User: The target is a PqqD family peptide modification chaperone from Pseudomonadota.

Target sequence: MAASLFSASWYRVAPLRLRLRSHAEIHRQRFRGEVWYVLQDHQTGRFHRLSPSANLMMSLMDGRRTIAAIWDLVGQKSGDDPPTQDEVISLLSQLHSSDLLQGEMPPTSMNWASAPLPPCAEIF

Starting binder: DLEEFLRRHEAFFERYRPEFREFFRKFRSMRSEREVLHLYFDFFIEVTAGLSGSLFFSPPDELNELYRIFLEEFREFRRRQ

Backbone model:
């Protein structure tokens, strides 16, 4: 059964106008015939991997568009597999906890993580 | 220090030994820090590709530490030339 496209918590992020912090740099890397996106955080020296949908959403975050508007645009361009609202909330929560967002923010006491968080890599 | 990193993370090194072998083979031909960054990106993508389909994936800090180690090894290698 596919996860629901809609989230009861959407109202908390839908009107926000957000940007990436300036110390975040997204790199586009071709590897074995596929395009991959890697975010380099120059403030912490960390790297994060982004899906194509996340890269598209983040490229549209200009501090003027609402998250709702961005989600609608990405959904129109994503064919059969648009990001769900819970996935978007999770993305924003992770960006926030990594200090990668600026602009209008929900209070820190709000539950950003209403959707399951992606698992950490258990490489080590 | 690379030797210390490999000792602390022996399971990781053994699990990804072919990827480390390929890294070191290519590393000898790197001519700039930018090339090292892109070599690291290939390694990072390769070892994490099967781990998550999420929108935003944050690997353990150890993988980020490895980039700093690769970069320092390159700087030492270039100083010897």

Model: All structures and binding changes here come from computational prediction, not measurement.

User: Should tryptophan in place of binder His9, with histidine in place of Phe41, go into affinity maturation?

Model: No, predicted binding drops sharply from the starting design, our current lead. Position 9 has no steady contact either way. His41, in the binder's third helix, still packs against target His27, Gln29, Val38 and Phe47 and adds a hydrogen bond to Gln29. The contacts don't explain the drop, though this patch may prefer a more hydrophobic ring.

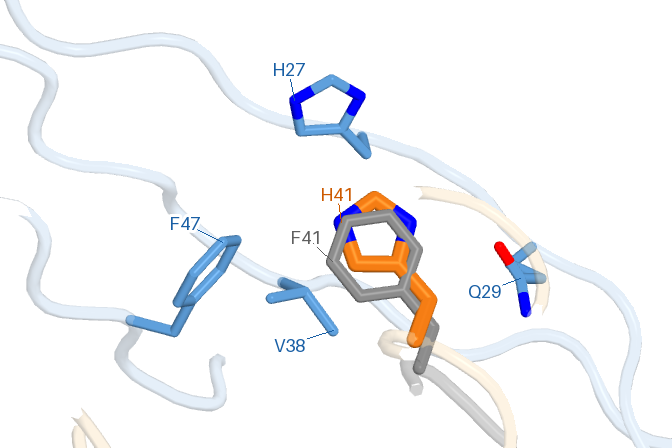
Histidine replacing binder Phe41 near target His27, Gln29, Val38 and Phe47, with old side chains gray, new ones orange and target residues blue. Dashes in these pictures mark polar contacts in a single prediction; a bond that most other predictions lack is treated as absent in the text.

User: Is a variant with isoleucine in place of Leu51 and glutamine in place of Phe56 worth synthesizing?

Model: No, it is predicted to bind far worse. In the binder's loop, Phe56 nestles among target His48, Leu50, Leu91, Gln94, Leu95 and Leu100, whereas glutamine only grazes the area. Ile51 gains a backbone hydrogen bond to target Arg49, while Ser52 loses one. Vacating that largely hydrophobic pocket is the likely cost.

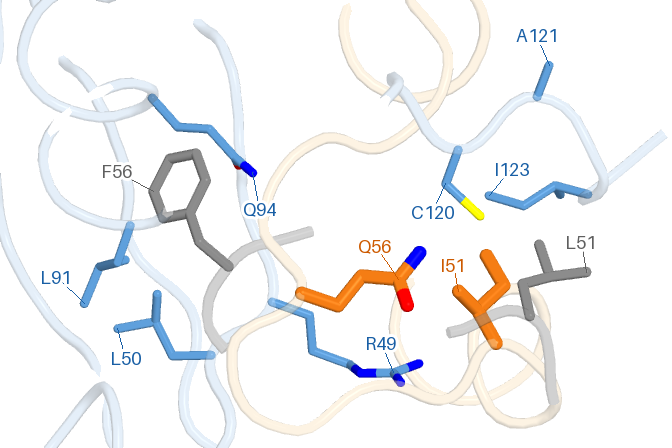
Glutamine replacing Phe56 and isoleucine replacing Leu51, near target Arg49, Leu50, Leu91 and Gln94.

User: With leucine in place of Phe27 and valine in place of Phe57, does the binder become less sticky?

Model: No, it is modelled as about equally sticky. Position 27 lies off the interface. In the loop, Val57 keeps both the backbone pairing with target Arg49 and the packing against it, so a ring seems unnecessary there.

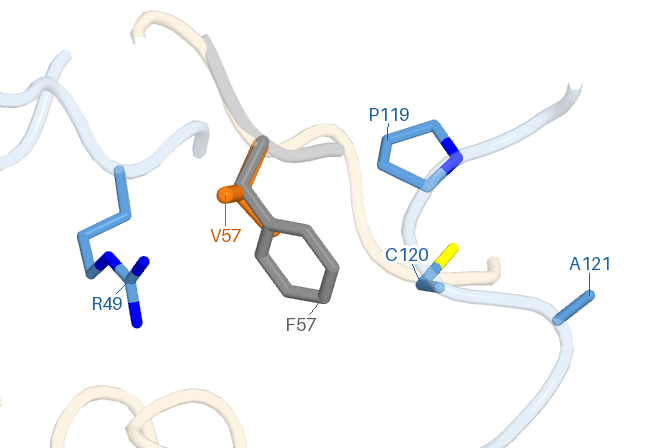
Valine replacing Phe57, near target Arg49, Pro119, Cys120 and Ala121.

User: I need something at least as good as the current lead. Does phenylalanine in place of Ile45, with methionine in place of Pro59, clear that bar?

Model: Yes, it roughly matches it in prediction, so the lead stays. Like isoleucine, Phe45 covers target Gln29, Phe31, Trp36 and Val38 from the third helix. Met59, which has the backbone NH that proline lacks, pairs with and packs on target Phe47. Some packing disappears elsewhere, perhaps offsetting that.

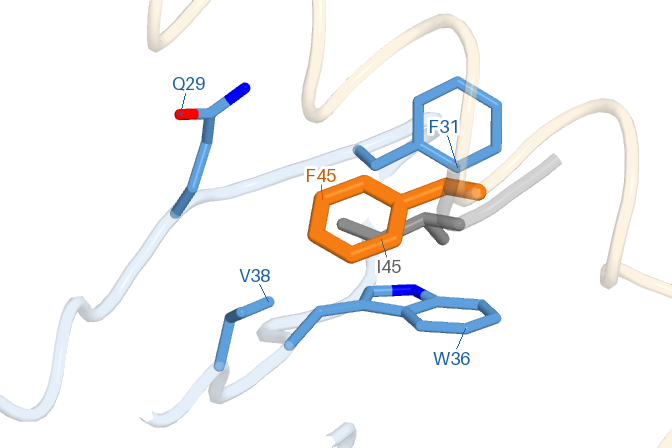
Phenylalanine replacing Ile45, near target Gln29, Phe31, Trp36 and Val38.

User: Should I expect asparagine in place of Phe57, with glutamine in place of Asp61, to boost binding?

Model: No, expect a decline. Asn57 retains the backbone pairing with target Arg49 but, unlike phenylalanine or valine, doesn't pack against it. In the fourth helix, neutral Gln61 gives up aspartate's salt bridge to target Arg46. Either loss could matter.

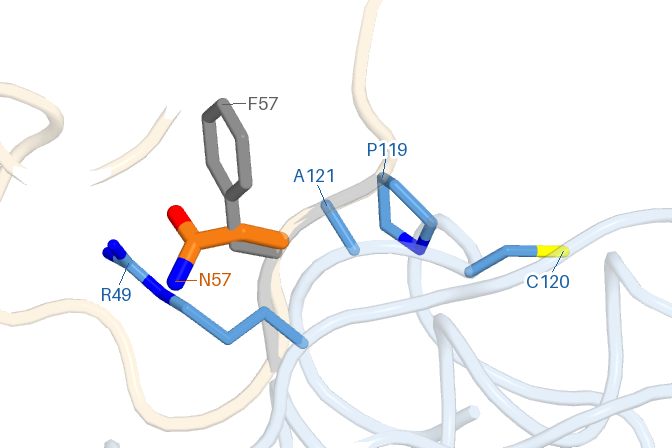
Asparagine replacing Phe57, near target Arg49, Pro119, Cys120 and Ala121.

User: Would lysine in place of Phe12, with leucine in place of Arg68, hurt binding?

Model: Yes, it's predicted to hurt. Position 12 makes no steady contact, and Arg68 merely brushes target Gly45 before the mutation, so the interface offers little explanation. Phe12 may help support the binder's own fold.

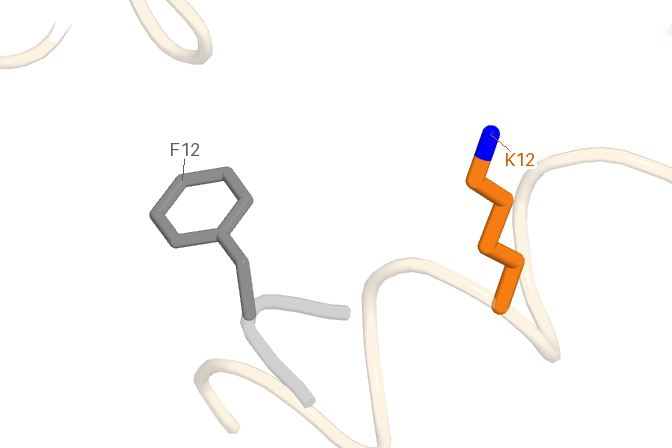
Lysine replacing Phe12, with the old binder laid onto the new pose and no target residue close enough to draw.

User: Should isoleucine in place of Tyr16, with valine in place of Ile45, go into affinity maturation?

Model: No, the pair is predicted to undermine binding. Position 16 is away from the target. The shorter Val45 still reaches target Phe31 and Trp36 but loses Gln29 and Val38, and binder His38 loses a hydrogen bond to Gln29. Valine may be too small for this surface.

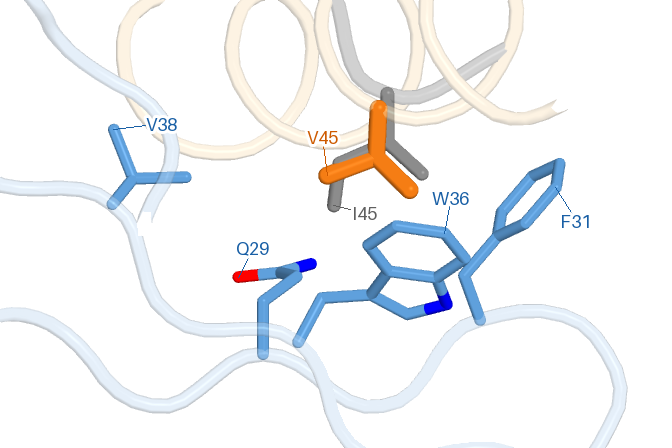
Valine replacing Ile45, near target Gln29, Phe31, Trp36 and Val38.

User: Is proline in place of Leu63, with phenylalanine in place of Tyr67, worth making for tighter binding?

Model: No, the prediction is weaker binding. Phe67 rests on target Phe47 as tyrosine does, and position 63 has no steady contact. Proline interrupts helical hydrogen bonding, so it may disturb the binder's fourth helix.

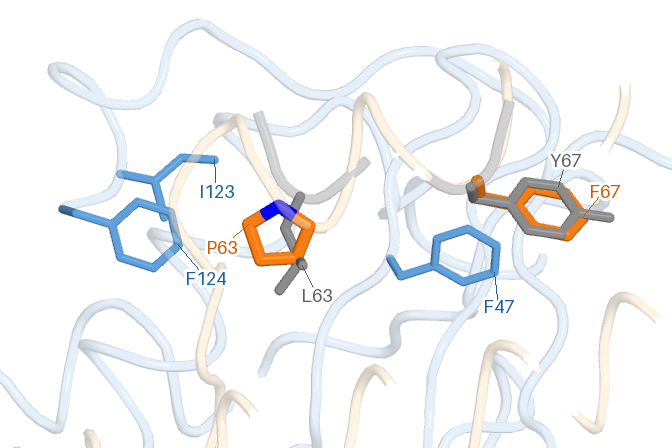
Phenylalanine replacing Tyr67 and proline replacing Leu63, near target Phe47, Ile123 and Phe124.

User: With alanine in place of Tyr40 and valine in place of Ile45, does stickiness fall?

Model: Yes, steeply, according to the prediction. Ala40 cannot reach target Phe47 as tyrosine does, and Val45 again misses target Gln29 and Val38. Binder Phe44 also loses Val38 and Phe47. Trimming both side chains probably loosens the third helix's fit.

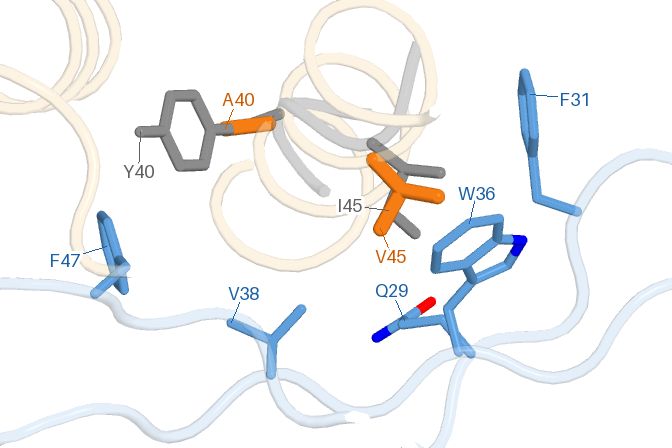
Valine replacing Ile45 and alanine replacing Tyr40, near target Gln29, Phe31, Trp36, Val38 and Phe47.

User: Does glutamate in place of Phe41, with tyrosine in place of Ser58, at least match the current lead?

Model: No, its predicted binding falls far short. Glu41 hydrogen-bonds to target Gln29 but abandons Val38 and Phe47, and in the loop Tyr58 loses serine's hydrogen bond to target His48. Both polar replacements for Phe41 fare badly, suggesting a hydrophobic preference, though neither is tried alone.

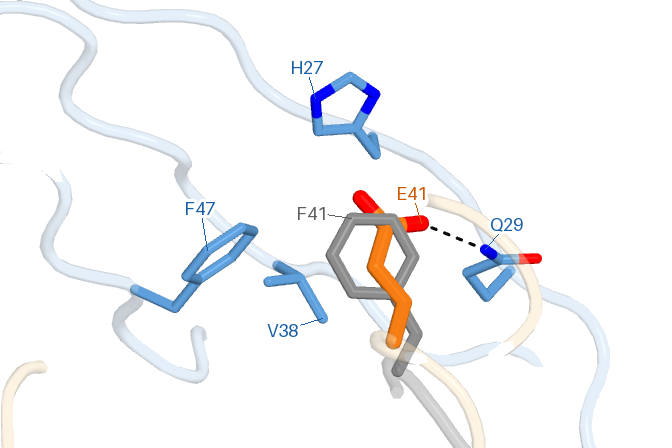
Glutamate replacing Phe41, near target His27, Gln29, Val38 and Phe47.

User: Should I expect a boost from leucine in place of Ile45 and tyrosine in place of Phe56?

Model: No, a decline is predicted. Leu45 trades target Val38 for Arg49. Tyr56 stays in the pocket and hydrogen-bonds to target His48, but loses Leu100 and the backbone bond to Gln94. The hydroxyl may sit awkwardly among leucines, or Val38 may matter, since every mutation at 45 that loses it accompanies a decline.

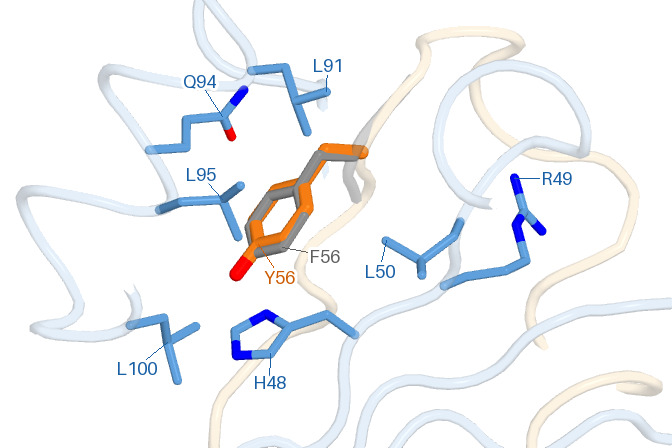
Tyrosine replacing Phe56, near target His48, Arg49, Leu50, Leu91, Gln94, Leu95 and Leu100.

User: Would glutamine in place of His38, with glutamate in place of Asp61, hurt binding?

Model: No, it is predicted to help, and this variant becomes the current lead. In the third helix, Gln38 keeps a side-chain hydrogen bond to target Gln29, though histidine's backbone bond and Asp42's bond to that residue disappear. Glu61 preserves the salt bridge to target Arg46, and binder Leu55 gains packing on target Ala54. Glutamate's longer reach may suit the bridge, but neither mutation can be credited separately.

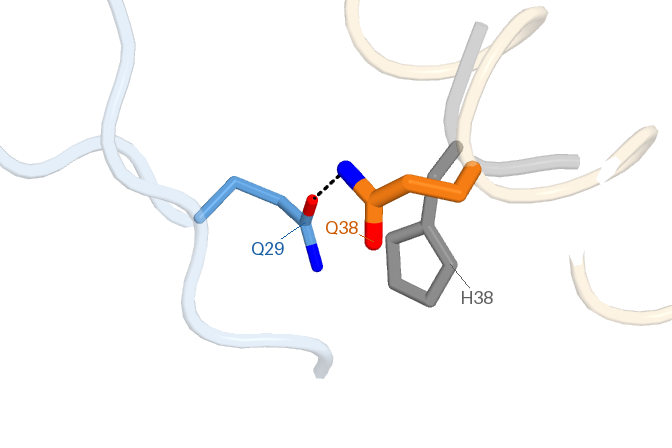
Glutamine replacing His38, near target Gln29.

User: Should glutamate in place of Gln38, with leucine in place of Glu61, go into affinity maturation?

Model: No, modelled binding is far below the current lead's. Glu38 loses the hydrogen bond to target Gln29, although binder Asp42 regains one. Leucine cannot form the salt bridge to target Arg46. Both variants with an uncharged residue at 61 decline, which suggests an acid belongs there.

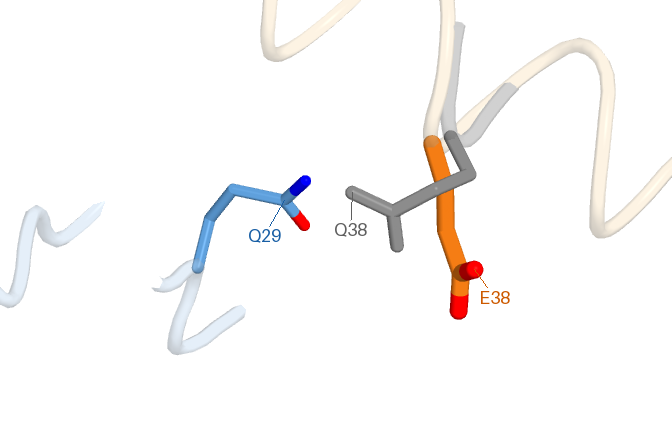
Glutamate replacing Gln38, near target Gln29.

User: Is serine in place of both Asp42 and Gly53 worth synthesizing?

Model: Probably not; predicted binding is about unchanged. Ser42 still lies against target Phe31, and loop position 53 only skims target Arg49 either way. Binder Gln38 loses its hydrogen bond to target Gln29, so that bond may be dispensable.

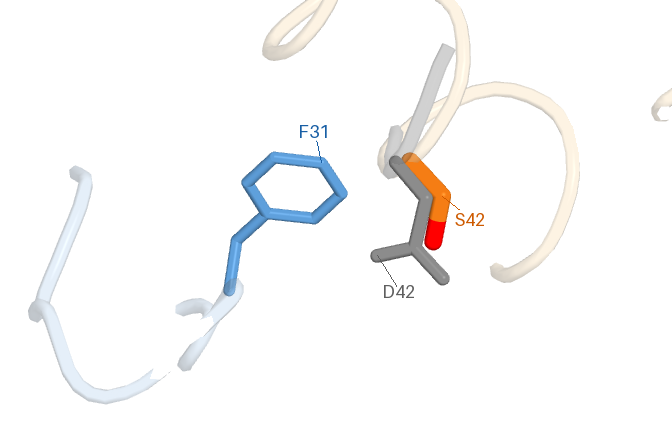
Serine replacing Asp42, near target Phe31.

User: With leucine in place of Phe44 and serine in place of Thr48, is the binder less sticky?

Model: Yes, it is predicted to be much less sticky. Ser48 keeps threonine's hydrogen bonds to target Arg49. However, Phe44 spans target Val38, Phe47, His48 and Arg49, while leucine makes only glancing contact. Binder Phe56 also loses some of its hold on the pocket. The missing ring is the likelier cause.

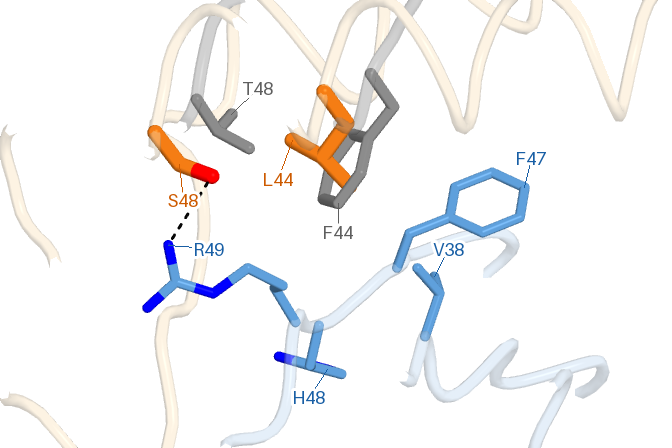
Leucine replacing Phe44 and serine replacing Thr48, near target Val38, Phe47, His48 and Arg49.

User: Is aspartate in place of Glu46, with glutamine in place of Asn64, at least as good as the current lead?

Model: Yes, it is predicted to surpass it, and both mutations are kept. In the third helix, Asp46 retains the packing on target Phe31 and the salt bridge to Arg32. In the fourth, Gln64 still packs on target Arg46 and hydrogen-bonds to the backbone of Phe47. With the same partners as before, the contacts don't explain the gain.

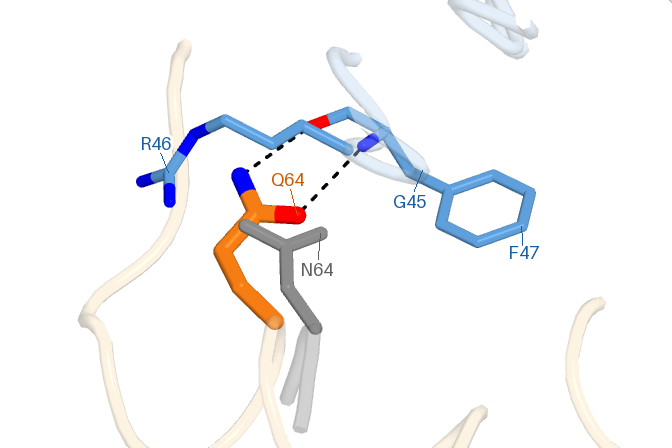
Glutamine replacing Asn64, near target Gly45, Arg46 and Phe47.

User: Which design is best overall, and what does this target want?

Model: That variant is predicted to bind best, with a confidently modelled interface. It differs from the start by Gln38, Asp46, Glu61 and Gln64.

Final binder: DLEEFLRRHEAFFERYRPEFREFFRKFRSMRSEREVLQLYFDFFIDVTAGLSGSLFFSPPEELQELYRIFLEEFREFRRRQ

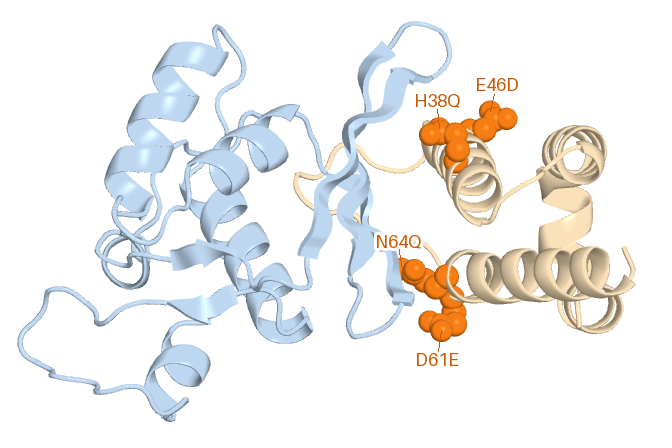
The final complex, target pale blue and binder pale orange, with side chains that differ from the start as orange spheres.

The predictions favor a hydrophobic center, though paired mutations leave each position's share uncertain. On the binder, that means Tyr40, Phe41 and Phe44 over the target strands around Val38 and Phe47, isoleucine or phenylalanine at 45 against Phe31, Trp36 and Val38, and Phe56 in the leucine-lined pocket. Position 57 suits a nonpolar residue that packs on target Arg49 while pairing with its backbone.

Around that center, they favor acids at binder 46 and 61 facing target Arg32 and Arg46, and glutamines at 38 and 64 facing target Gln29 and the Phe47 backbone. They disfavor shrinking the central side chains or making them polar, removing the charge at 61, and putting proline within the fourth helix.